# Mutating a minibinder against glutathione synthetase

The target is glutathione synthetase from Sphingobacterium.

Target sequence: MKIAFVINQTHKEEASFTTTLLAFRALQRGHDICYIGLADFVYLEEERVAAHARSVAPSPDIKDTKQLLDILRSTAKLRIEMDHIDVMWLRFDPVLDMIGRPWAATMGLQFAQLAQKQNVLVINNPHALIDAENKLYLENFPEEVRPKTMVTRSYEDVLQFFEEQDQHIILKPLKGSGGKNVFMVNKNEVKNLKQIVEVICRDGYLIAQEYLPEAQKGDIRFFPAGWRTCSC

Starting binder: GREQRIRELADYLQDLVDHFGAEASRLEAQAEIFLMLIEQRGRPEIAAEAEDLHRRMRANPNDPKILEEIHEAMKRAIRRLKQ

Co-folded model of the target and the binder:
């Protein structure tokens, strides 16, 4: 199997942590593992979920939890889709991000629910433990139709989406309404793209959307993230 | 498919109990309860069983009877996925 451990931040994990022991034992049994931080998720078109994950395969050269953690900290993140993940184990502590990143635990739970809809086995089921506040955050996720949409915190993802959408996109905060901090970016403003992503992501995840000229004739009426149930 | 992944997960969770003892037993039982809740969408009898086992485990987290009941409930849930 491939087992994803969802943690606060990889560089804050320690060799003595229970999660590190669980991951090490999974590797000894021949399972692939990855670490996904609460800030590393991506929502793609067609309700697909991906993550920028630090993956480790079984190896006889991984002899203890300290070596495993050193490898995890040095491994580059690669974007993987949820169809490459069999199990997602929620190992984050909401308290650790409560002051500095108050959005983080809630977003982790919301992305875990979306991964569950994509046939991932999620341990610590978010449906059974999510309060009413977390359910409201699912209402902010965009519906699938148009405009084409991505939710991320990665500048590289936004740049790739920008190129895919003919160098003309809209960027806005995922959490919010009323049009504040909405940016239109075309090839003339692409120099500022990284700064815009950094400003929006100060308070969580961003929405990137294709530019629709007909939507510009009146109010800016992009598909807001809407509440919906998965049709299975 | 999904049934095979659940069996592999259950085998991994059992191995954690064998290596880490009582601390791993609680983590495994919690994971099995949550996995049962995932797998019974629209089956309220399985959800009710998992919630009852969770409440009883929280009240007495080291009781080997509760941990055994959770393991047996998970085995039953896996068999029901074949149906």
């Amino acid at each position: 199997m491939k087992i994803a451990f969802v943690i606060n931040q990889t560089h804050k994990e320690e060799a003595s942590f229970t999660t590190t022991l669980l991951a090490f034992r999974a590797l000894q049994r021949g399972h692939d593992i990855c670490y996904i931080g609460l800030a590393d998720f991506v929502y793609l078109e067609e309700e697909r979920v991906a993550a920028h994950a630090r993956s480790v395969a079984p190896s006889p050269d991984i002899k203890d939890t300290k070596q495993l953690l050193d490898i995890l900290r040095s491994t580059a993140k690669l974007r993987i889709e949820m169809d490459h993940i069999d199990v997602m184990w929620l190992r984050f502590d909401p308290v650790l991000d409560m002051i500095g990143r108050p959005w983080a635990a809630t977003m982790g739970l919301q992305f875990a629910q979306l991964a569950q809809k994509q046939n991932v086995l999620v341990i610590n089921n978010p449906h059974a433990l999510i309060d009413a506040e977390n359910k409201l955050y699912l209402e902010n996720f965009p519906e699938e139709v148009r405009p084409k949409t991505m939710v991320t915190r990665s500048y590289e993802d936004v740049l790739q989406f920008f190129e895919e959408q003919d160098q003309h996109i809209i960027l806005k905060p995922l959490k919010g309404s009323g049009g504040k901090n909405v940016f239109m970016v075309n090839k003339n403003e692409v120099k500022n793209l990284k700064q815009i992503v950094e400003v929006i992501c100060r308070d969580g995840y961003l929405i990137a959307q294709e530019y629709l000229p007909e939507a510009q004739k009146g109010d800016i009426r992009f598909f807001p993230a809407g509440w919906r149930t998965c049709s299975c | 498919g999904r049934e095979q992944r659940i069996r592999e997960l259950a085998d991994y969770l059992q191995d954690l109990v064998d290596h880490f003892g009582a601390e791993a037993s609680r983590l495994e039982a919690q994971a099995e309860i949550f996995l049962m809740l995932i797998e019974q969408r629209g089956r309220p009898e399985i959800a009710a069983e998992a919630e009852d086992l969770h409440r009883r485990m929280r009240a007495n987290p080291n009781d080997p009877k509760i941990l055994e009941e959770i393991h047996e409930a998970m085995k039953r849930a896996i068999r029901r996925l074949k149906q």

All structures and changes in binding here are computed, not measured.

## Round 1

Problem: How does the binder fare with Leu13Arg/Gln30Glu?

Solution: It scores below the start and cannot be placed confidently. In helix 1, Leu13 lies against the target's Trp89, where a charge may fit poorly. Gln30 has no stable contact.

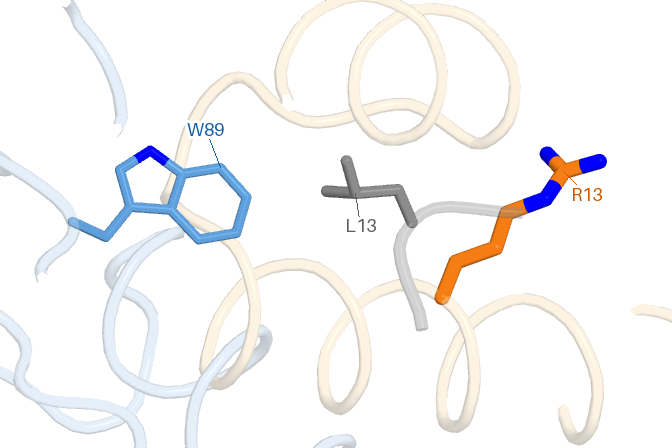
Leu13Arg near target Trp89, with the old side chain gray, the new orange and target residues blue. Here and below, any dashes link polar atoms that lie close in one sampled model; only those that persist from model to model count as bonds in the text.

## Round 2

Problem: What does Asp11Glu/Tyr12Asn/Phe34Tyr do?

Solution: It is predicted to impair binding, and placement is uncertain. Tyr12 contacts the target's Ile3, Ala26 and Trp89 and hydrogen-bonds to its Leu22 backbone; asparagine is probably too short for both jobs. Asp11 and Phe34 only graze the target.

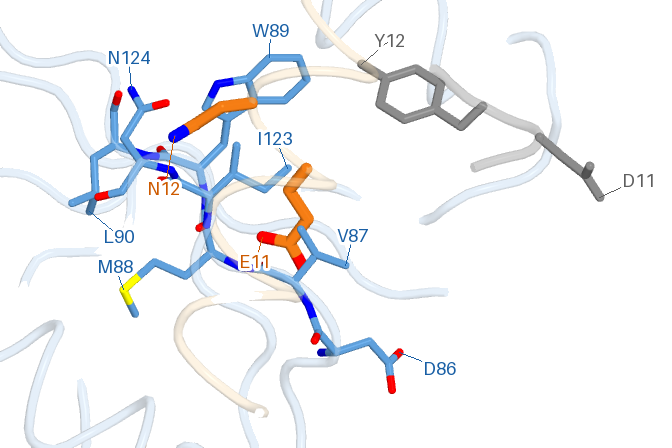
Tyr12Asn and Asp11Glu with target Val87, Trp89 and Ile123.

## Round 3

Problem: Does Glu8Leu/Leu16Lys/Phe34Leu help?

Solution: The calculation disfavors it and finds no reliable pose. Lysine puts a positive charge where Leu16 meets the target's Leu22, Arg25 and Trp89, a plausible mismatch. Glu8's contact with target Met1 may matter too.

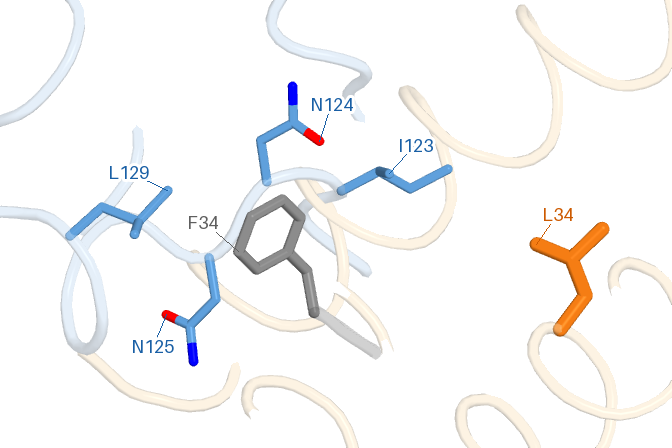
Phe34Leu with target Ile123 and Leu129.

## Round 4

Problem: What follows from Leu9Ile/Asp15Thr?

Solution: The variant is expected to be a weaker binder, and its pose is unresolved. Threonine cannot make Asp15's salt bridges to the target's Arg25 and Arg29. Isoleucine also reshapes the side chain lying against target Met1, Val87 and Ile123.

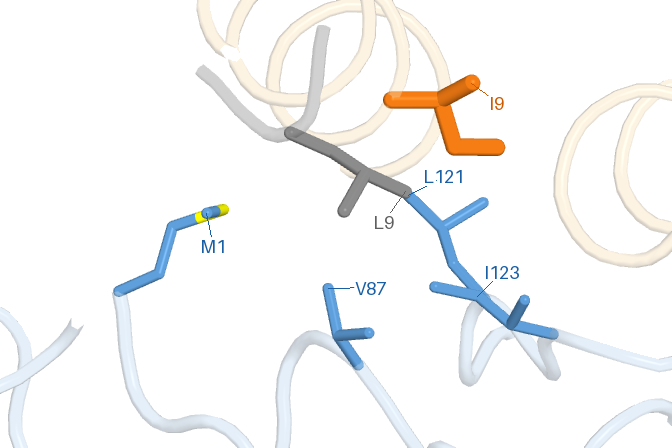
Leu9Ile with target Met1, Val87 and Ile123.

## Round 5

Problem: How does Tyr12Trp/Ala31Tyr/Phe34Ser compare?

Solution: It scores below the parent sequence, without a dependable pose. Tryptophan is aromatic but bulkier than Tyr12, and lacks the hydroxyl that likely bonds to target Leu22. The two helix 2 mutations, at positions with little or no contact, could also contribute.

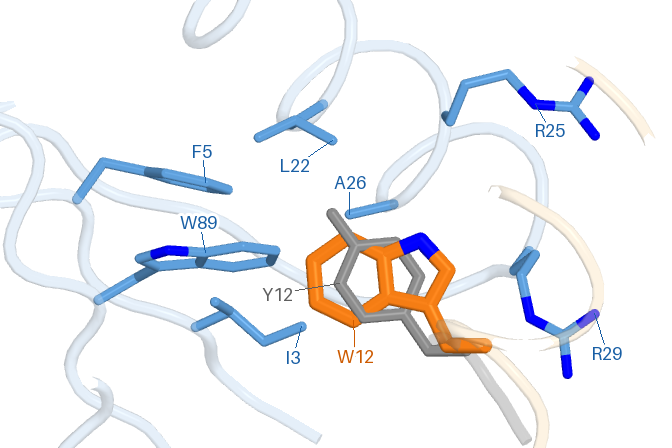
Tyr12Trp with target Ile3, Leu22 and Trp89.

## Round 6

Problem: What is the effect of Arg5Phe/Glu8Ile?

Solution: The pair is predicted to be harmful, leaving the binder's position unclear. Arg5 forms a salt bridge with the target's Asp86 and a hydrogen bond to its Asn119 backbone. A phenyl ring can supply neither, and Glu8's contact with target Met1 may also suffer.

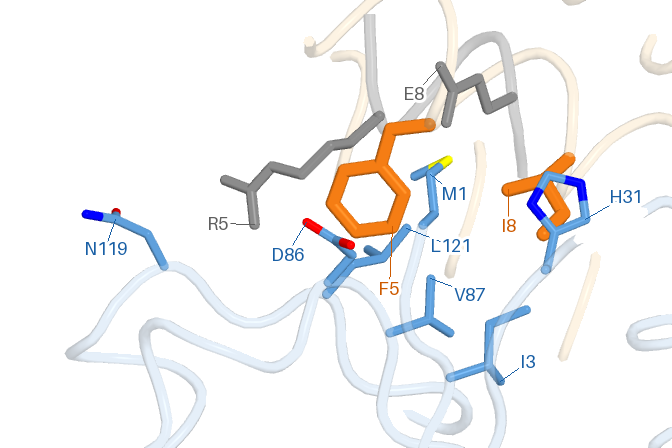
Arg5Phe and Glu8Ile with target Met1, Asp86 and Asn119.

## Round 7

Problem: What does Met57Val/Asn62Asp do?

Solution: It is favored by the calculation and becomes the parent sequence. Neither position, in helix 3 and a loop, has a stable target contact before or after. The pose shifts: Leu9 leaves target Met1, and Phe34 now rests on target Leu121, Val122 and Ile123. Any benefit is presumably indirect.

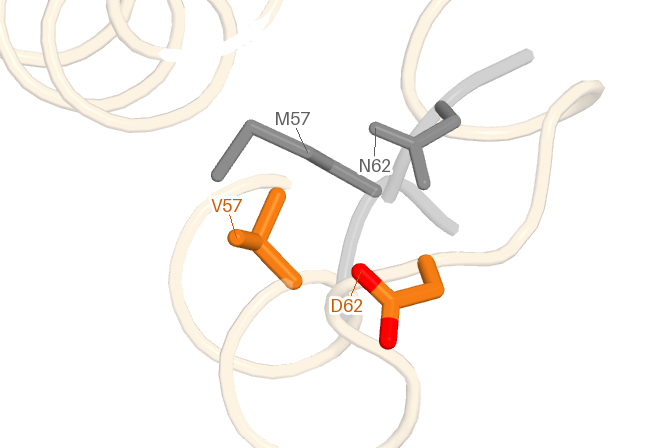
Met57Val and Asn62Asp, with no target residue close enough to draw.

## Round 8

Problem: Does Ala31Val/Phe34Ile help?

Solution: It is predicted to be harmless but no better, so the parent sequence stays. Position 34 loses the target's Leu121–Ile123 strand, and position 31 its faint touch on Ile123. Binder Arg5 regains a salt bridge to target Asp86, perhaps compensating.

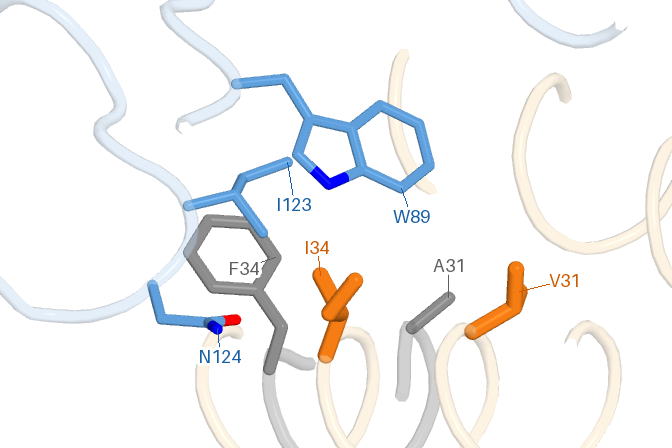
Phe34Ile and Ala31Val with target Trp89 and Ile123.

## Round 9

Problem: How does Leu9Gln/Leu27Phe fare?

Solution: It scores far below the parent sequence and has no convincing pose. Glutamine brings a polar amide to Leu9's hydrophobic contact with target Val87 and Ile123. Phenylalanine may crowd target Leu22 and Trp89, which Leu27 touches from helix 2.

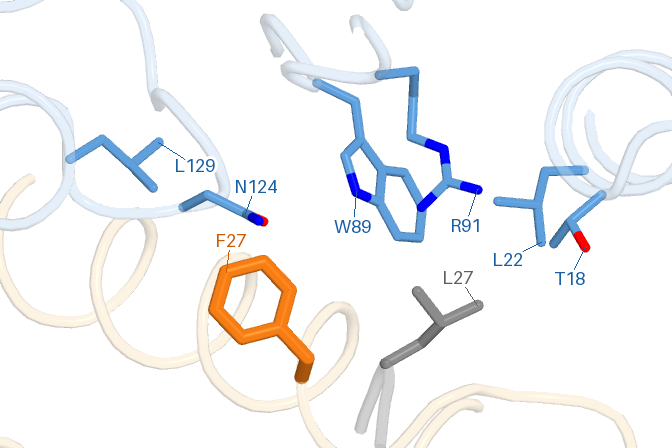
Leu27Phe with target Leu22 and Trp89.

## Round 10

Problem: What follows from Arg2Met/Asp15Phe/His19Leu?

Solution: Binding is predicted to be severely impaired, with placement uncertain. Asp15 again loses the charge that pairs with target Arg25 and Arg29, a likely cost. Also replaced are Arg2, which hydrogen-bonds to target Asn119, and His19, which rests on target Arg25.

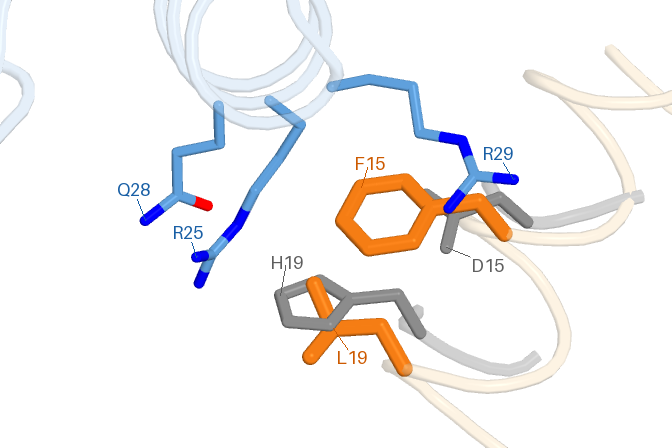
Asp15Phe and His19Leu with target Arg25 and Arg29.

## Round 11

Problem: How does Ile6Lys/Leu16His/Ala31Ile compare?

Solution: The calculation strongly disfavors it and cannot settle on a pose. Two hydrophobic contacts turn polar: Ile6 against target Leu121, and Leu16 against target Leu22, Arg25 and Trp89. Either could be responsible, though added bulk at position 31 cannot be excluded.

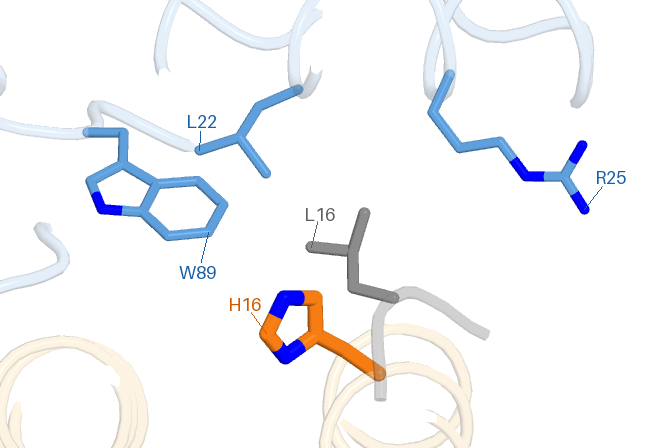
Leu16His with target Leu22, Arg25 and Trp89.

## Round 12

Problem: What does Arg2Lys/Leu13Ile/Ala31Asp do?

Solution: It scores level with the parent sequence, which is retained. Lys2 trades a hydrogen bond to target Asn119 for contact with Leu121. Positions 13 and 31 lose target Trp89 and Ile123 respectively, while binder Tyr12 gains target His31. The lost contacts appear dispensable, so round 1 probably reflects more than losing Trp89.

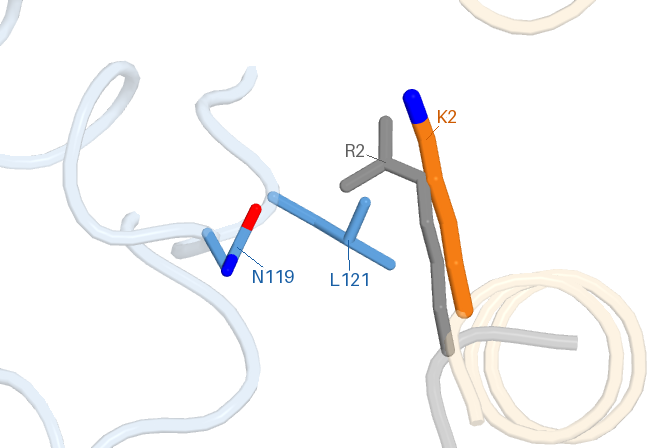
Arg2Lys with target Asn119 and Leu121.

## Round 13

Problem: What is the effect of Leu9Val/Glu23Asn/Leu27Asp?

Solution: A much weaker binder is expected, with no trustworthy pose. Valine may fall short of Leu9's partners, target Val87 and Ile123, and aspartate puts a charge against hydrophobic target Leu22 and Trp89. Glu23, in a binder loop, has no lasting contact.

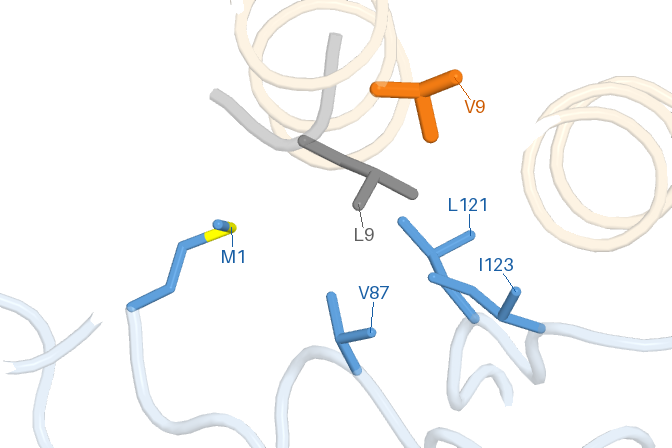
Leu9Val with target Val87 and Ile123.

## Round 14

Problem: Does Ile6Leu/Leu9Ala/Asp63Asn help?

Solution: It is predicted to be very harmful, and the pose is undetermined. Alanine removes most of the side chain facing target Val87 and Ile123, the likeliest cause. Position 6 stays hydrophobic beside target Leu121, and Asp63 makes no stable contact.

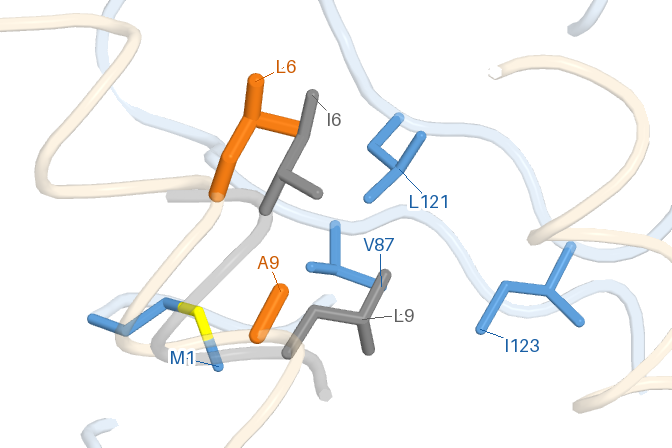
Leu9Ala and Ile6Leu with target Val87, Leu121 and Ile123.

## Round 15

Problem: How does Tyr12Ala/Phe20Arg/Leu37Asn fare?

Solution: It scores far below the parent sequence and cannot be placed reliably. Alanine removes Tyr12's ring and hydroxyl, while arginine puts like charge beside target Arg25, which Phe20 contacts along with target Leu21. Both probably hurt. Leu37 only brushes target Asn125.

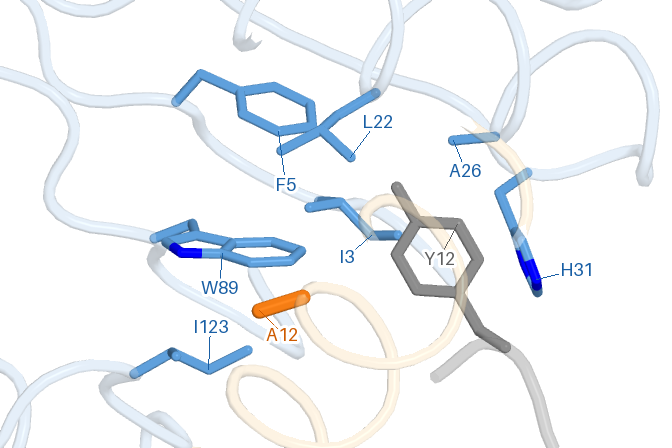
Tyr12Ala with target Ile3, Leu22 and Trp89.

## Round 16

Problem: What follows from Phe34Leu/Met36Phe/Arg56Met?

Solution: It is predicted to improve binding greatly and becomes the parent sequence. The pose shifts, and Phe36, at a position previously without stable contact, takes over the target's Leu121–Ile123 strand from position 34. Position 56 still has no stable contact.

Binder Arg5 gains target Met1, and Tyr12 gains target Arg25 and Arg29. Binder Ile6, Leu9 and Leu13 lose target Leu121, Val87 and Trp89 respectively. A ring on this hydrophobic strand plausibly supports the new arrangement, but no mutation is tested alone.

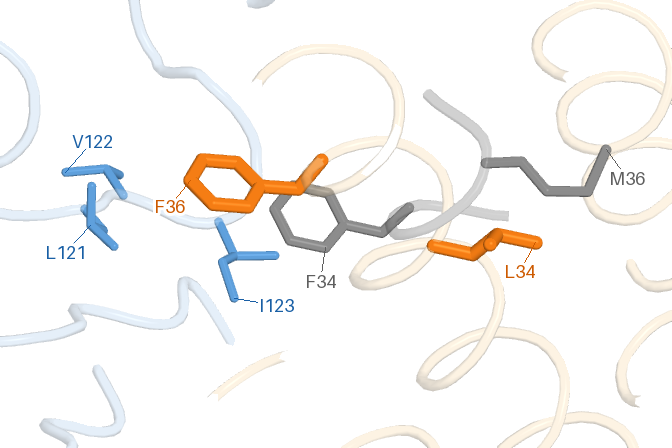
Met36Phe and Phe34Leu with target Leu121, Val122 and Ile123.

## Round 17

Problem: How does Leu16Phe/Phe36Glu compare?

Solution: It is strongly disfavored by the calculation. Glu36 leaves target Leu121 and Val122, contacting Ile123, Asn124 and Asn125 and hydrogen-bonding to the Asn125 backbone. Phe16 keeps target Leu22 but swaps Arg25 for Leu21.

Binder Arg2 and Arg5 lose target Leu121 and Tyr12 loses target Ile3, although binder Ile33 and Gln40 gain contacts with the strand. The new hydrogen bond may be a poor exchange for hydrophobic packing, but Phe16 could share the blame.

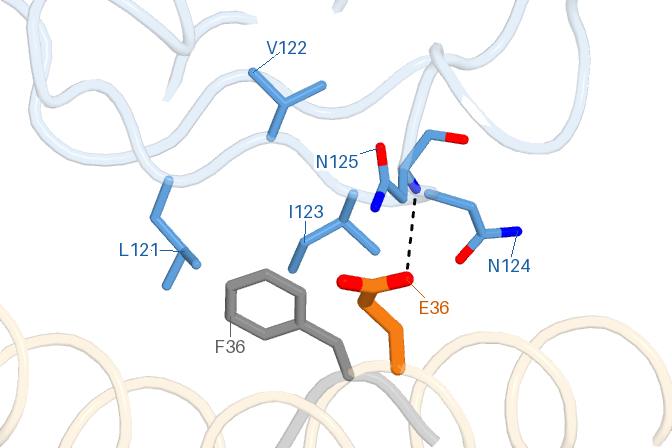
Phe36Glu with target Leu121 through Asn125.

## Round 18

Problem: What does Arg2Tyr/Arg26His/Ala29Leu do?

Solution: It scores below the parent sequence. Tyr2 keeps target Leu121, but His26 only grazes target Thr18 and Leu21, whereas Arg26 lies against Leu21. Leu29 adds target Arg91 to alanine's partners, Leu22 and Trp89, yet its bulk may push the surfaces apart. Binder Tyr12 and Phe20 lose target Ile3 and Leu22 respectively, and Ser25 loses its hydrogen bond to target Thr18.

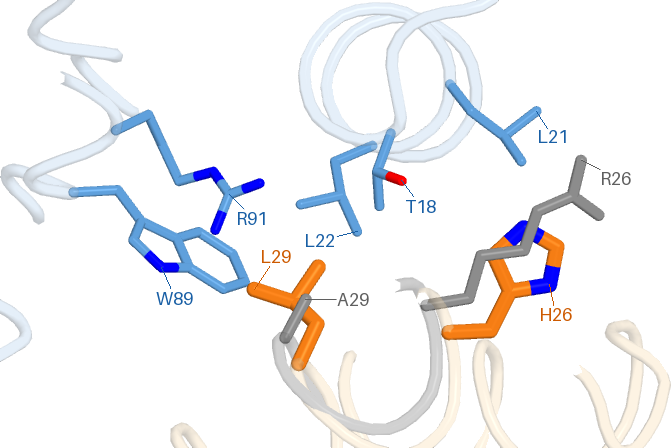
Ala29Leu and Arg26His with target Leu21, Leu22 and Trp89.

## What the target wants

The best design comes from round 16 and carries Phe34Leu/Met36Phe/Arg56Met/Met57Val/Asn62Asp. It scores far above the start, with a confidently predicted interface.

Final binder: GREQRIRELADYLQDLVDHFGAEASRLEAQAEILLFLIEQRGRPEIAAEAEDLHRMVRANPDDPKILEEIHEAMKRAIRRLKQ

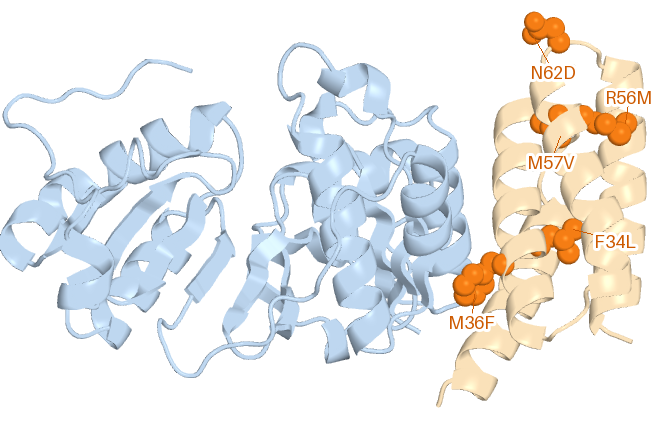
The final complex, target pale blue and binder pale orange, with side chains that differ from the start as orange spheres.

Mutations always come in groups, so preferences at single positions are inferences. In helix 1, the predictions favor Tyr12, with its ring against target Ile3 and Trp89 and a hydrogen bond to the Leu22 backbone. They favor leucines at positions 9 and 16, against target Ile123 and Leu22 respectively. Complementary polar groups flank these: Asp15 pairs with target Arg25 and Arg29, and Arg5 hydrogen-bonds to target Asp86 and Asn119. Just beyond the helix, Phe20 covers target Leu21, Leu22 and Arg25.

In helix 2, the predictions favor a large hydrophobic residue, Phe36, on the target's Leu121–Ile123 strand, and possibly a small one at position 29. Binder Ile33 rests on target Trp89, and Glu32 bonds to target Trp89 and Arg91, though neither binder position is tested.

Positions 2, 13, 31 and 34 tolerate some substitutions. The predictions argue against putting charges on the hydrophobic patches, removing the charge at position 5 or 15, or replacing Leu9, Tyr12 or Leu16, even with similar side chains.